Design review of a nanobody against TusD

The target was the sulfurtransferase complex subunit TusD from Psychrobacter: MTTTTPLLLITADPSHPLAHLALRYARAYLNGAANSDDIDHTDTNSTGTGGSDNATSEQPLLNVFFYGDSAHIANRLRWQSADQLDLTKEWQSLAEQYQLPLPVCVSTALSRGVSDVDNSSRHQLDGTNLATGFTLVGLSELAMMMQDDCRLIQF

The starting binder was a nanobody of 121 residues: QVQLQESGGGLVQAGGSLRLSCAASRSIVLFSALNWYRQPPGMQRELVATINVMEKIDYADSVKGRFTISRDRARNTVYLQMNSLKPEDTGVYYCNAQRRVRRGGSYVDYWGQGTQVTVSS

The predicted pose of the binder on its target:
């Protein structure tokens, strides 16, 4: 009935092909590239000039959630050679462009050495490395996002 | 289903300071932007300060250098520190959270009930 918001559950480590596929999916969805290449809008009835709305602009935004090994994507100290795509910076670019929140599971981030000021203070850790735009949250937030009538896609 | 509750308003002499708090019933990290607005007596509501997902902060020109927006993710609270208050800062201050819900930029707004700030000369 209502258009369902995609929820990307991103679990793959930054070196895994699925981590790159998750980014490509998000970028294509947000930029509408798949819609422009999905030639035939007659199935979607999206091209009417009298409708006041662009069918792409009426599509829901994207939700993302980083869990498990993907928490390393949120580490600003993760070095990447110049000839490799920097997933951290690419996700930060999407967050800035679309005002897209980037929640990361706090327990899986902490266990992998990715922390922010609050959690390092609470757990007496000697430093912080969470990249700007990423936020550490509990799994209750993922549960609530899933209850909000979503289309879950796991990477 | 998101509720915002402001506190910390009151009467203060010009030159004084106040800190406003806005408690949220849900994690503030899921919003596209967190804002403070104010409504001076008999005037329209105006934006005072904003902080977005990338922690970019902007202020109305009339408050730059005097007001500071911040947030405490652990407490789900947004703050407005107001220093060097002037009578023209008098008004009802509202906390606002925005969530972008469509790719075309449509937002849902959540508002608090407001807290009165009165600055006497």
């Amino acid at each position: 009935m209502t258009t369902t918001t995609p929820l990307l559950l991103i679990t793959a480590d930054p070196s895994h092909p699925l981590a790159h596929l998750a980014l490509r999916y998000a970028r294509a969805y947000l930029n509408g590239a798949a819609n422009s290449d999905d030639i035939d809008h007659t199935d979607t009835n999206s091209t009417g000039t009298g409708g006041s709305d662009n069918a792409t602009s009426e599509q829901p935004l994207l939700n993302v959630f980083f869990y498990g090994d993907s928490a390393h994507i949120a580490n600003r100290l993760r070095w990447q050679s110049a000839d490799q795509l920097d997933l951290t910076k690419e996700w930060q670019s999407l967050a800035e462009q679309y005002q897209l929140p980037l929640p990361v599971c706090v327990s899986t981030a902490l266990s992998r050495g990715v922390s922010d000021v609050d959690n390092s203070s609470r757990h007496q850790l000697d430093g912080t490395n969470l990249a700007t735009g990423f936020t550490l949250v509990g799994l209750s937030e993922l549960a609530m996002m899933m209850q909000d009538d979503c289309r879950l896609i796991q990477f | 289903q998101v509720q915002l509750q402001e506190s910390g308003g009151g009467l203060v002499q010009a030159g004084g300071s106040l800190r406003l708090s806005c408690a949220a019933s849900r994690s503030i990290v899921l919003f596209s932007a967190l804002n403070w607005y104010r409504q001076p007596p008999g005037m329209q509501r105006e934006l005072v300060a904003t902080i977005n997902v990338m922690e970019k902060i902007d202020y109305a020109d009339s408050v730059k250098g005097r007001f500071t927006i911040s947030r405490d993710r652990a407490r789900n609270t947004v703050y407005l520190q107001m220093n060097s208050l002037k009578p023209e800062d008098t008004g009802v201050y509202y906390c606002n959270a925005q969530r972008r819900v469509r790719r075309g930029g449509s937002y849902v707004d959540y508002w608090g009930q407001g807290t009165q700030v009165t600055v006497s000369s």

The site spanned several target loops and their neighbouring helices and strands. In the starting model, the binder's CDR1 lay near target Glu141, CDR2 covered the target surface around Ala95 and Gln99, and CDR3 ran along target Glu58 to Leu61. Numbering is sequential along each chain, rather than by an antibody scheme, and all swaps are in the binder. Every structure and binding outcome here was computed, with nothing measured in the laboratory.

With Val53→Ile in CDR2 and Arg99→His in CDR3, the prediction was looser binding than the starting design. Ile53 kept valine's packing on target Gln99 and Pro101 and added Ala95, while His99 lost arginine's faint touch on target Asn63. The binder shifted, and its Arg73 gained salt bridges to target Asp116 and Asp118 as its Arg26 lost the one to Glu141. Neither swap could be blamed separately, and both were dropped.

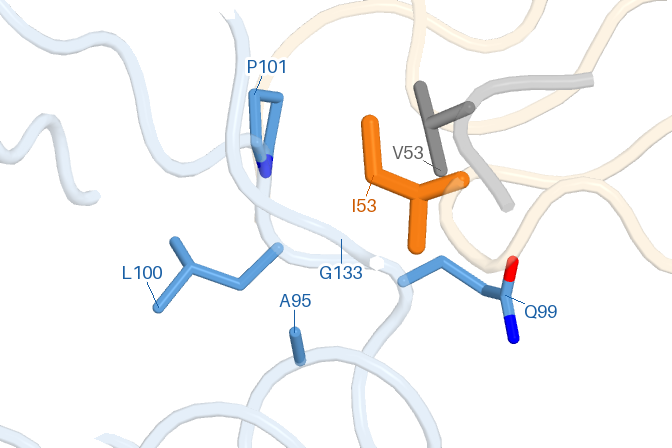
Val53→Ile near target Ala95, Gln99 and Pro101, with the old side chain in gray, the new one in orange and target residues in blue. Dashes in these pictures mark polar contacts in a single prediction; the discussion ignores those that don't recur across predictions.

The Ser27→Asn mutant, in CDR1, looked in the model like a better binder than the starting design. Serine had only rested against target Glu141, whereas asparagine also hydrogen-bonded to it. The longer amide probably reached the carboxylate more easily, enough to offset packing lost on target Thr135 and Val137. Binder Asp72 also no longer sat near the like charge of target Asp118. This became the best design so far.

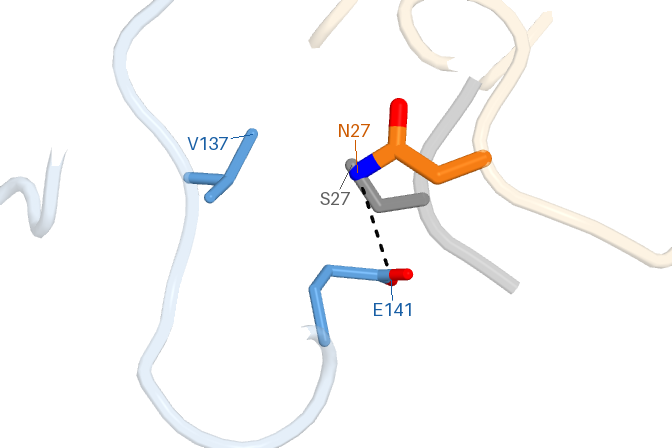
Ser27→Asn beside target Val137 and Glu141.

Arg100→Leu in CDR3 was expected to leave affinity about intact. Arginine had packed on target Leu61 and Tyr98, while leucine kept Leu61 and formed a backbone hydrogen bond with it. The binder moved, and its Val53 and Tyr107 found hydrogen bonds to target Gln99 and Tyr98, respectively. The positive charge thus seemed dispensable, but the swap was not kept.

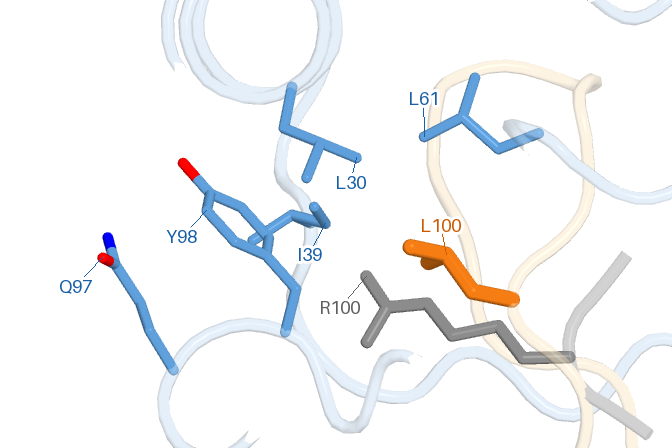
Arg100→Leu near target Leu61, Gln97 and Tyr98.

Against the target, Val101→Tyr, Arg103→Tyr and Gly104→Ser in CDR3 made for a far worse predicted binder. Val101 and Arg103 had paired their backbones with target Leu61 and Gln59, and the arginine had also hydrogen-bonded to the backbone of target Tyr29. These bonds disappeared. Tyr101 instead leaned on target Glu58 and Tyr103 on Ala33 and Ser36, while Ser104 only grazed Ala33 and Ala34. Lost backbone pairing was a plausible cause, though no swap was isolated, and all were discarded.

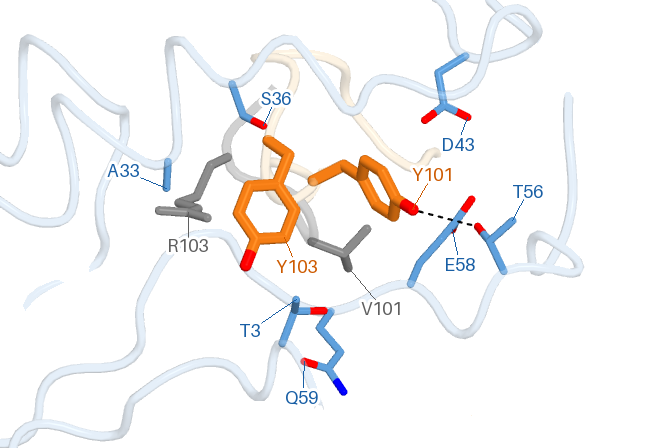
Arg103→Tyr and Val101→Tyr near target Ala33, Ser36, Glu58 and Gln59.

Predicted affinity after Arg103→Trp and Gly105→Tyr stood below that of the best design so far. Trp103 packed on target His41 and Thr56, giving up arginine's contacts with target Tyr29, Leu30, Gln59 and Leu61. Tyr105 hydrogen-bonded to the backbone of target Ala34, where glycine had made no lasting contact. A rigid ring may have been a poor substitute for a long, flexible hydrogen-bond donor at 103, but the effects were inseparable. The pair was set aside.

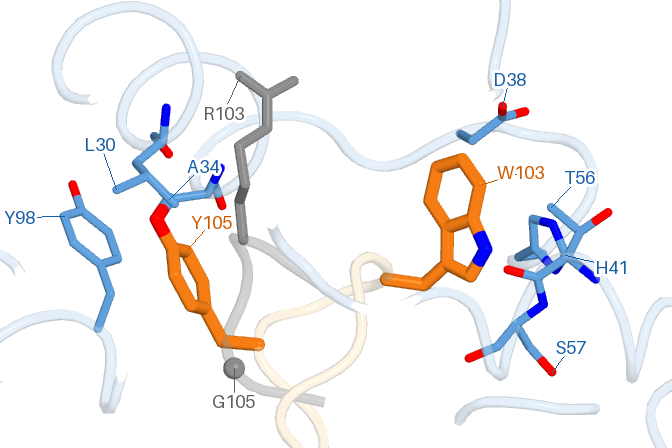
Arg103→Trp and Gly105→Tyr near target Ala34, His41 and Thr56, with the old binder laid onto the new pose.

Introducing Arg99→Gly gave much looser predicted binding. Neither residue held a steady target contact, so direct interactions did not explain the loss. The binder shifted, and its Arg100 left target Leu61 for Pro60, Asn63 and Pro101. Glycine at the base of CDR3 may have made the loop too flexible to hold its shape. Arg99 stayed.

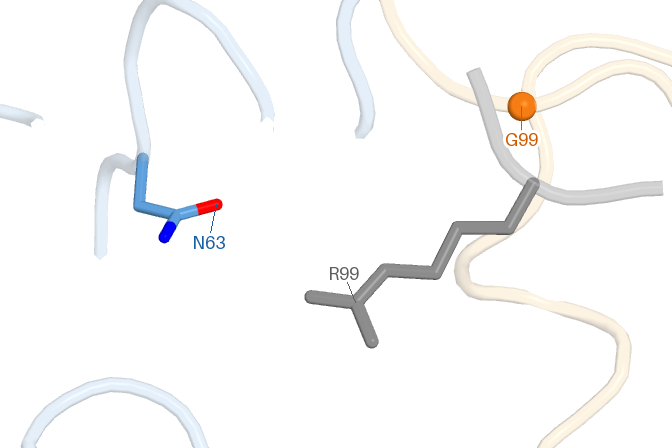
Arg99→Gly near target Asn63.

The mutant combining Ser32→Arg in CDR1 with Arg100→His and Arg102→Leu in CDR3 was modelled as a far worse binder than the best design so far. Arg32 packed on target Gln99 but lacked serine's hydrogen bond to its backbone. His100 kept target Leu61 and lost Tyr98, and Leu102 lost arginine's contact with target Glu58. The binder also moved. Crowding at 32 or removing a positive charge beside an acid could each have contributed, and none of the swaps was retained.

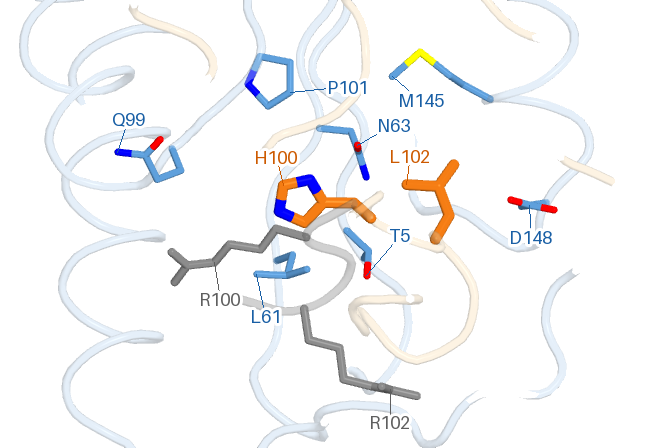
Arg102→Leu and Arg100→His near target Thr5, Leu61 and Asn63, with the old binder laid onto the new pose.

Tyr107→Pro in CDR3 was expected to lower affinity. Tyrosine had only brushed target Gln99, and proline made no steady contact. However, the binder shifted, and its Ser32 lost the hydrogen bond to that glutamine's backbone. Proline restricts the main chain and lacks an amide hydrogen, so it may have distorted the loop. It was rejected.

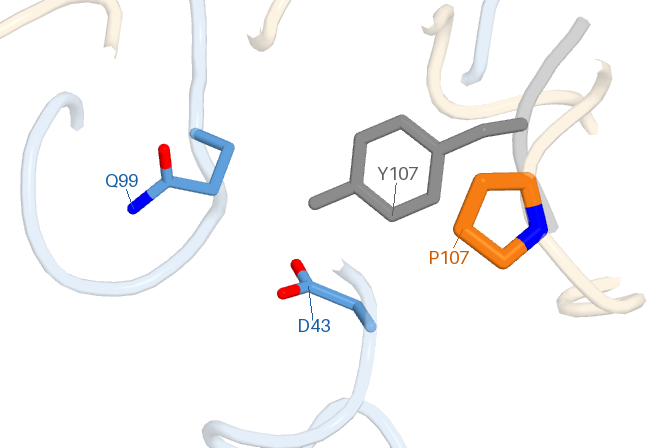
Tyr107→Pro near target Asp43 and Gln99.

Together, Asn27→Ser and Arg99→Gly made for a much worse binder in the prediction. Ser27 still touched target Glu141 but lost the hydrogen bond, position 99 remained without a steady partner, and the binding pose changed. This agreed with the earlier single swaps, which had disfavored both serine and glycine at these positions. Neither was kept.

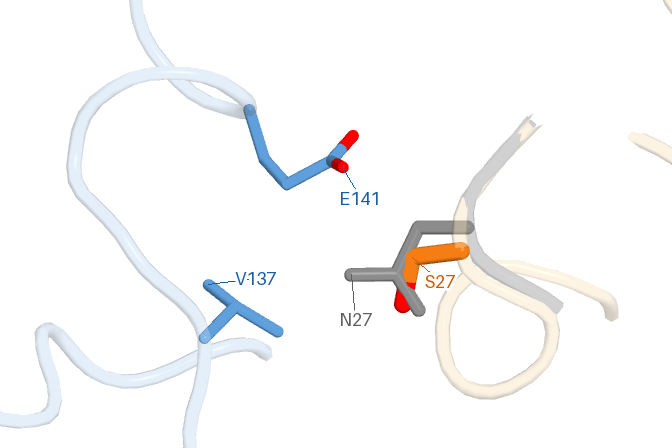
Asn27→Ser beside target Val137 and Glu141.

Computed affinity after Arg26→Lys in CDR1, with Gly104→Ser and Tyr107→Phe in CDR3, stood above that of the best design so far. Lys26 gave up arginine's packing on target Met144. Ser104 hydrogen-bonded to target Asp37, where glycine had no partner, and Phe107 turned tyrosine's glancing touch on target Gln99 into real packing. As the binder resettled, its Ser32 packed on that glutamine too. Closer cover of this residue and the new hydroxyl may both have helped, but the credit belonged to the set, which was carried forward.

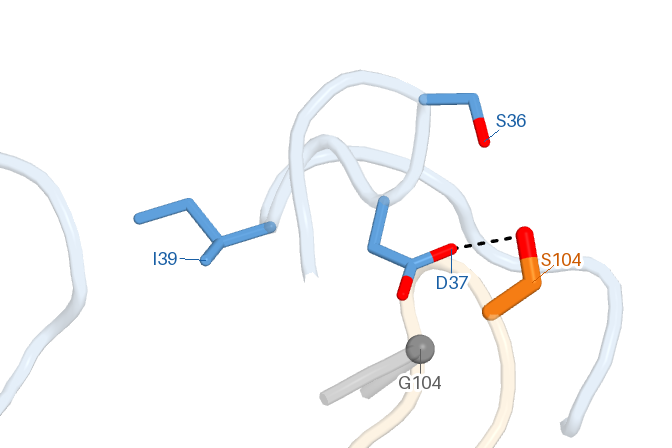
Gly104→Ser near target Ser36, Asp37 and Ile39.

When Leu30→Tyr was introduced in CDR1, the model showed looser binding. Leucine had packed on target Pro103 and Glu141, and tyrosine traded this for a hydrogen bond to Glu141. Binder Val29 and Arg73 regained packing on target Val137 and Thr135, respectively, without rescuing the result. A compact nonpolar side chain apparently suited this spot better than another donor to the acid, so Leu30 remained.

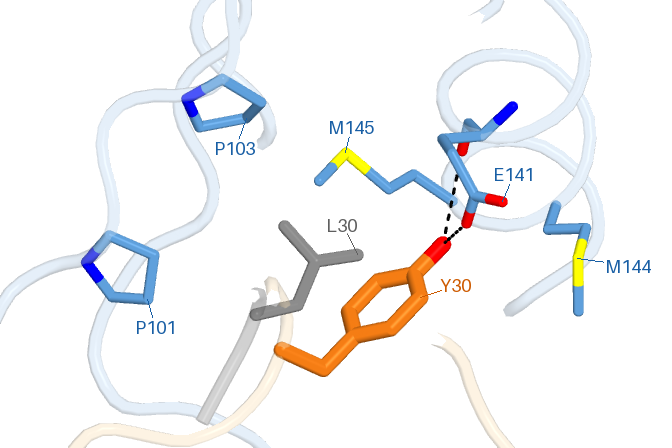
Leu30→Tyr near target Pro103, Glu141 and Met144.

The Gly105→Asn mutant looked neither better nor worse in predicted binding than the best design so far. Glycine had no steady partner, and asparagine merely skimmed target Ala34. This part of CDR3 seemed to have room for a side chain without needing one, and the swap was not adopted.

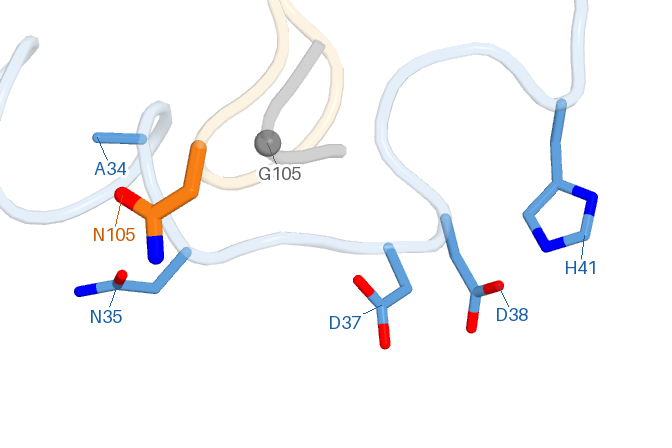
Gly105→Asn near target Ala34, Asn35 and Asp37.

Ser104→Asn with Gly105→Leu was expected to leave affinity roughly unchanged. Asn104 lost serine's hydrogen bond to target Asp37 and only just reached Asp40, while Leu105 added packing on target Ala33, Ala34 and Leu61. Either the gain and loss cancelled or neither mattered much. Ser104 and Gly105 stayed.

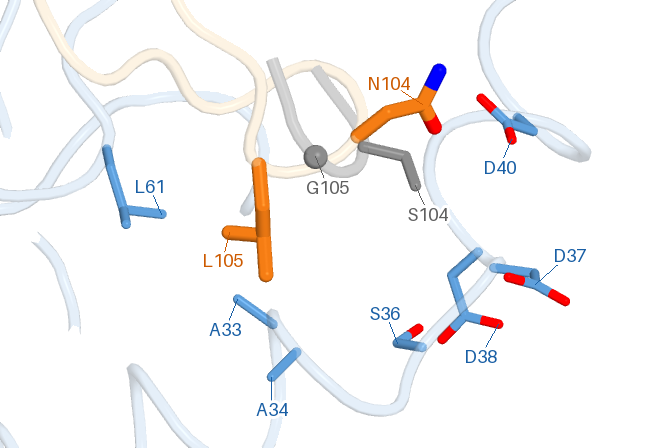
Ser104→Asn and Gly105→Leu near target Ala33, Ala34, Asp37 and Leu61.

Asn27→Ile made for a worse predicted binder against the target. Isoleucine packed on target Glu141 and Met144 but could not hydrogen-bond to the acid, and binder Leu30 moved from target Pro103 and Glu141 to Met145. Extra packing on target Thr135 and Val137 did not compensate. As with serine, the result suggested that the hydrogen bond mattered here, and Asn27 was retained.

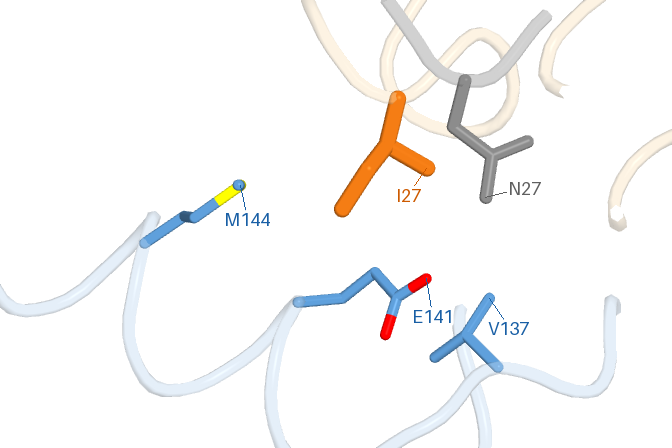
Asn27→Ile beside target Val137, Glu141 and Met144.

Predicted affinity after Val53→Asn and Arg99→Gln stood above that of the best design so far. Valine had packed on target Gln99 and Pro101. Asn53 kept the former and hydrogen-bonded to the backbones of target Ala95 and Leu100, which a hydrocarbon side chain cannot do. The binder's new Gln99 packed on target Pro60 as arginine had, and its Arg100 gained a hydrogen bond to target Gln99. The contacts pointed to Asn53, although neither swap was tested alone. Both were kept.

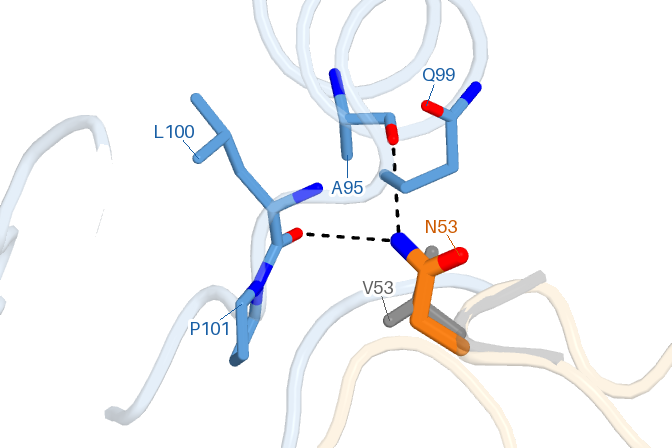
Val53→Asn near target Ala95, Gln99, Leu100 and Pro101.

That mutant was the best overall, with a confidently modelled interface and far better predicted binding than the start. It carried Lys26, Asn27, Asn53, Gln99, Ser104 and Phe107: QVQLQESGGGLVQAGGSLRLSCAASKNIVLFSALNWYRQPPGMQRELVATINNMEKIDYADSVKGRFTISRDRARNTVYLQMNSLKPEDTGVYYCNAQQRVRRSGSFVDYWGQGTQVTVSS

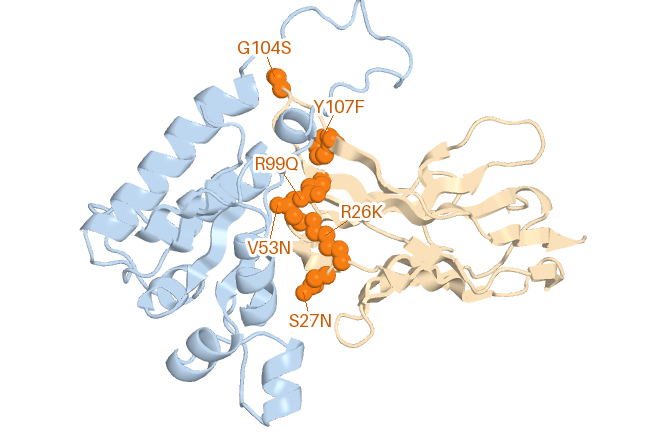
The final complex, with the target in pale blue, the binder in pale orange and side chains that differ from the start as orange spheres.

Taken together, the predictions favored an amide at binder position 27 to hydrogen-bond with target Glu141, and leucine at 30 to pack on target Pro103 and Glu141, each supported by single swaps. Around target Ala95 to Leu100, they favored small polar side chains that reached the backbone, namely binder Ser32 and Asn53, with Phe107 against target Gln99, although that evidence came from combined swaps. Binder Met54 packed nearby and Arg73 paired with target Asp116 in the final model, but neither was varied.

The favored designs also kept CDR3 paired with the backbone of target Gln59 and Leu61. Binder Val101 and Arg103 did this at the start, and Arg100 and Arg102 at the end, so the pairing may have mattered more than which residues supplied it. Leucine was tolerated at binder position 100, and 104 and 105 appeared permissive, with Ser104 ending on the backbone of target Ala34. The predictions argued against glycine at binder position 99, proline at 107, serine or isoleucine at 27 and tyrosine at 30, and less directly against aromatic rings at 101 and 103 or the combination of Arg32, His100 and Leu102.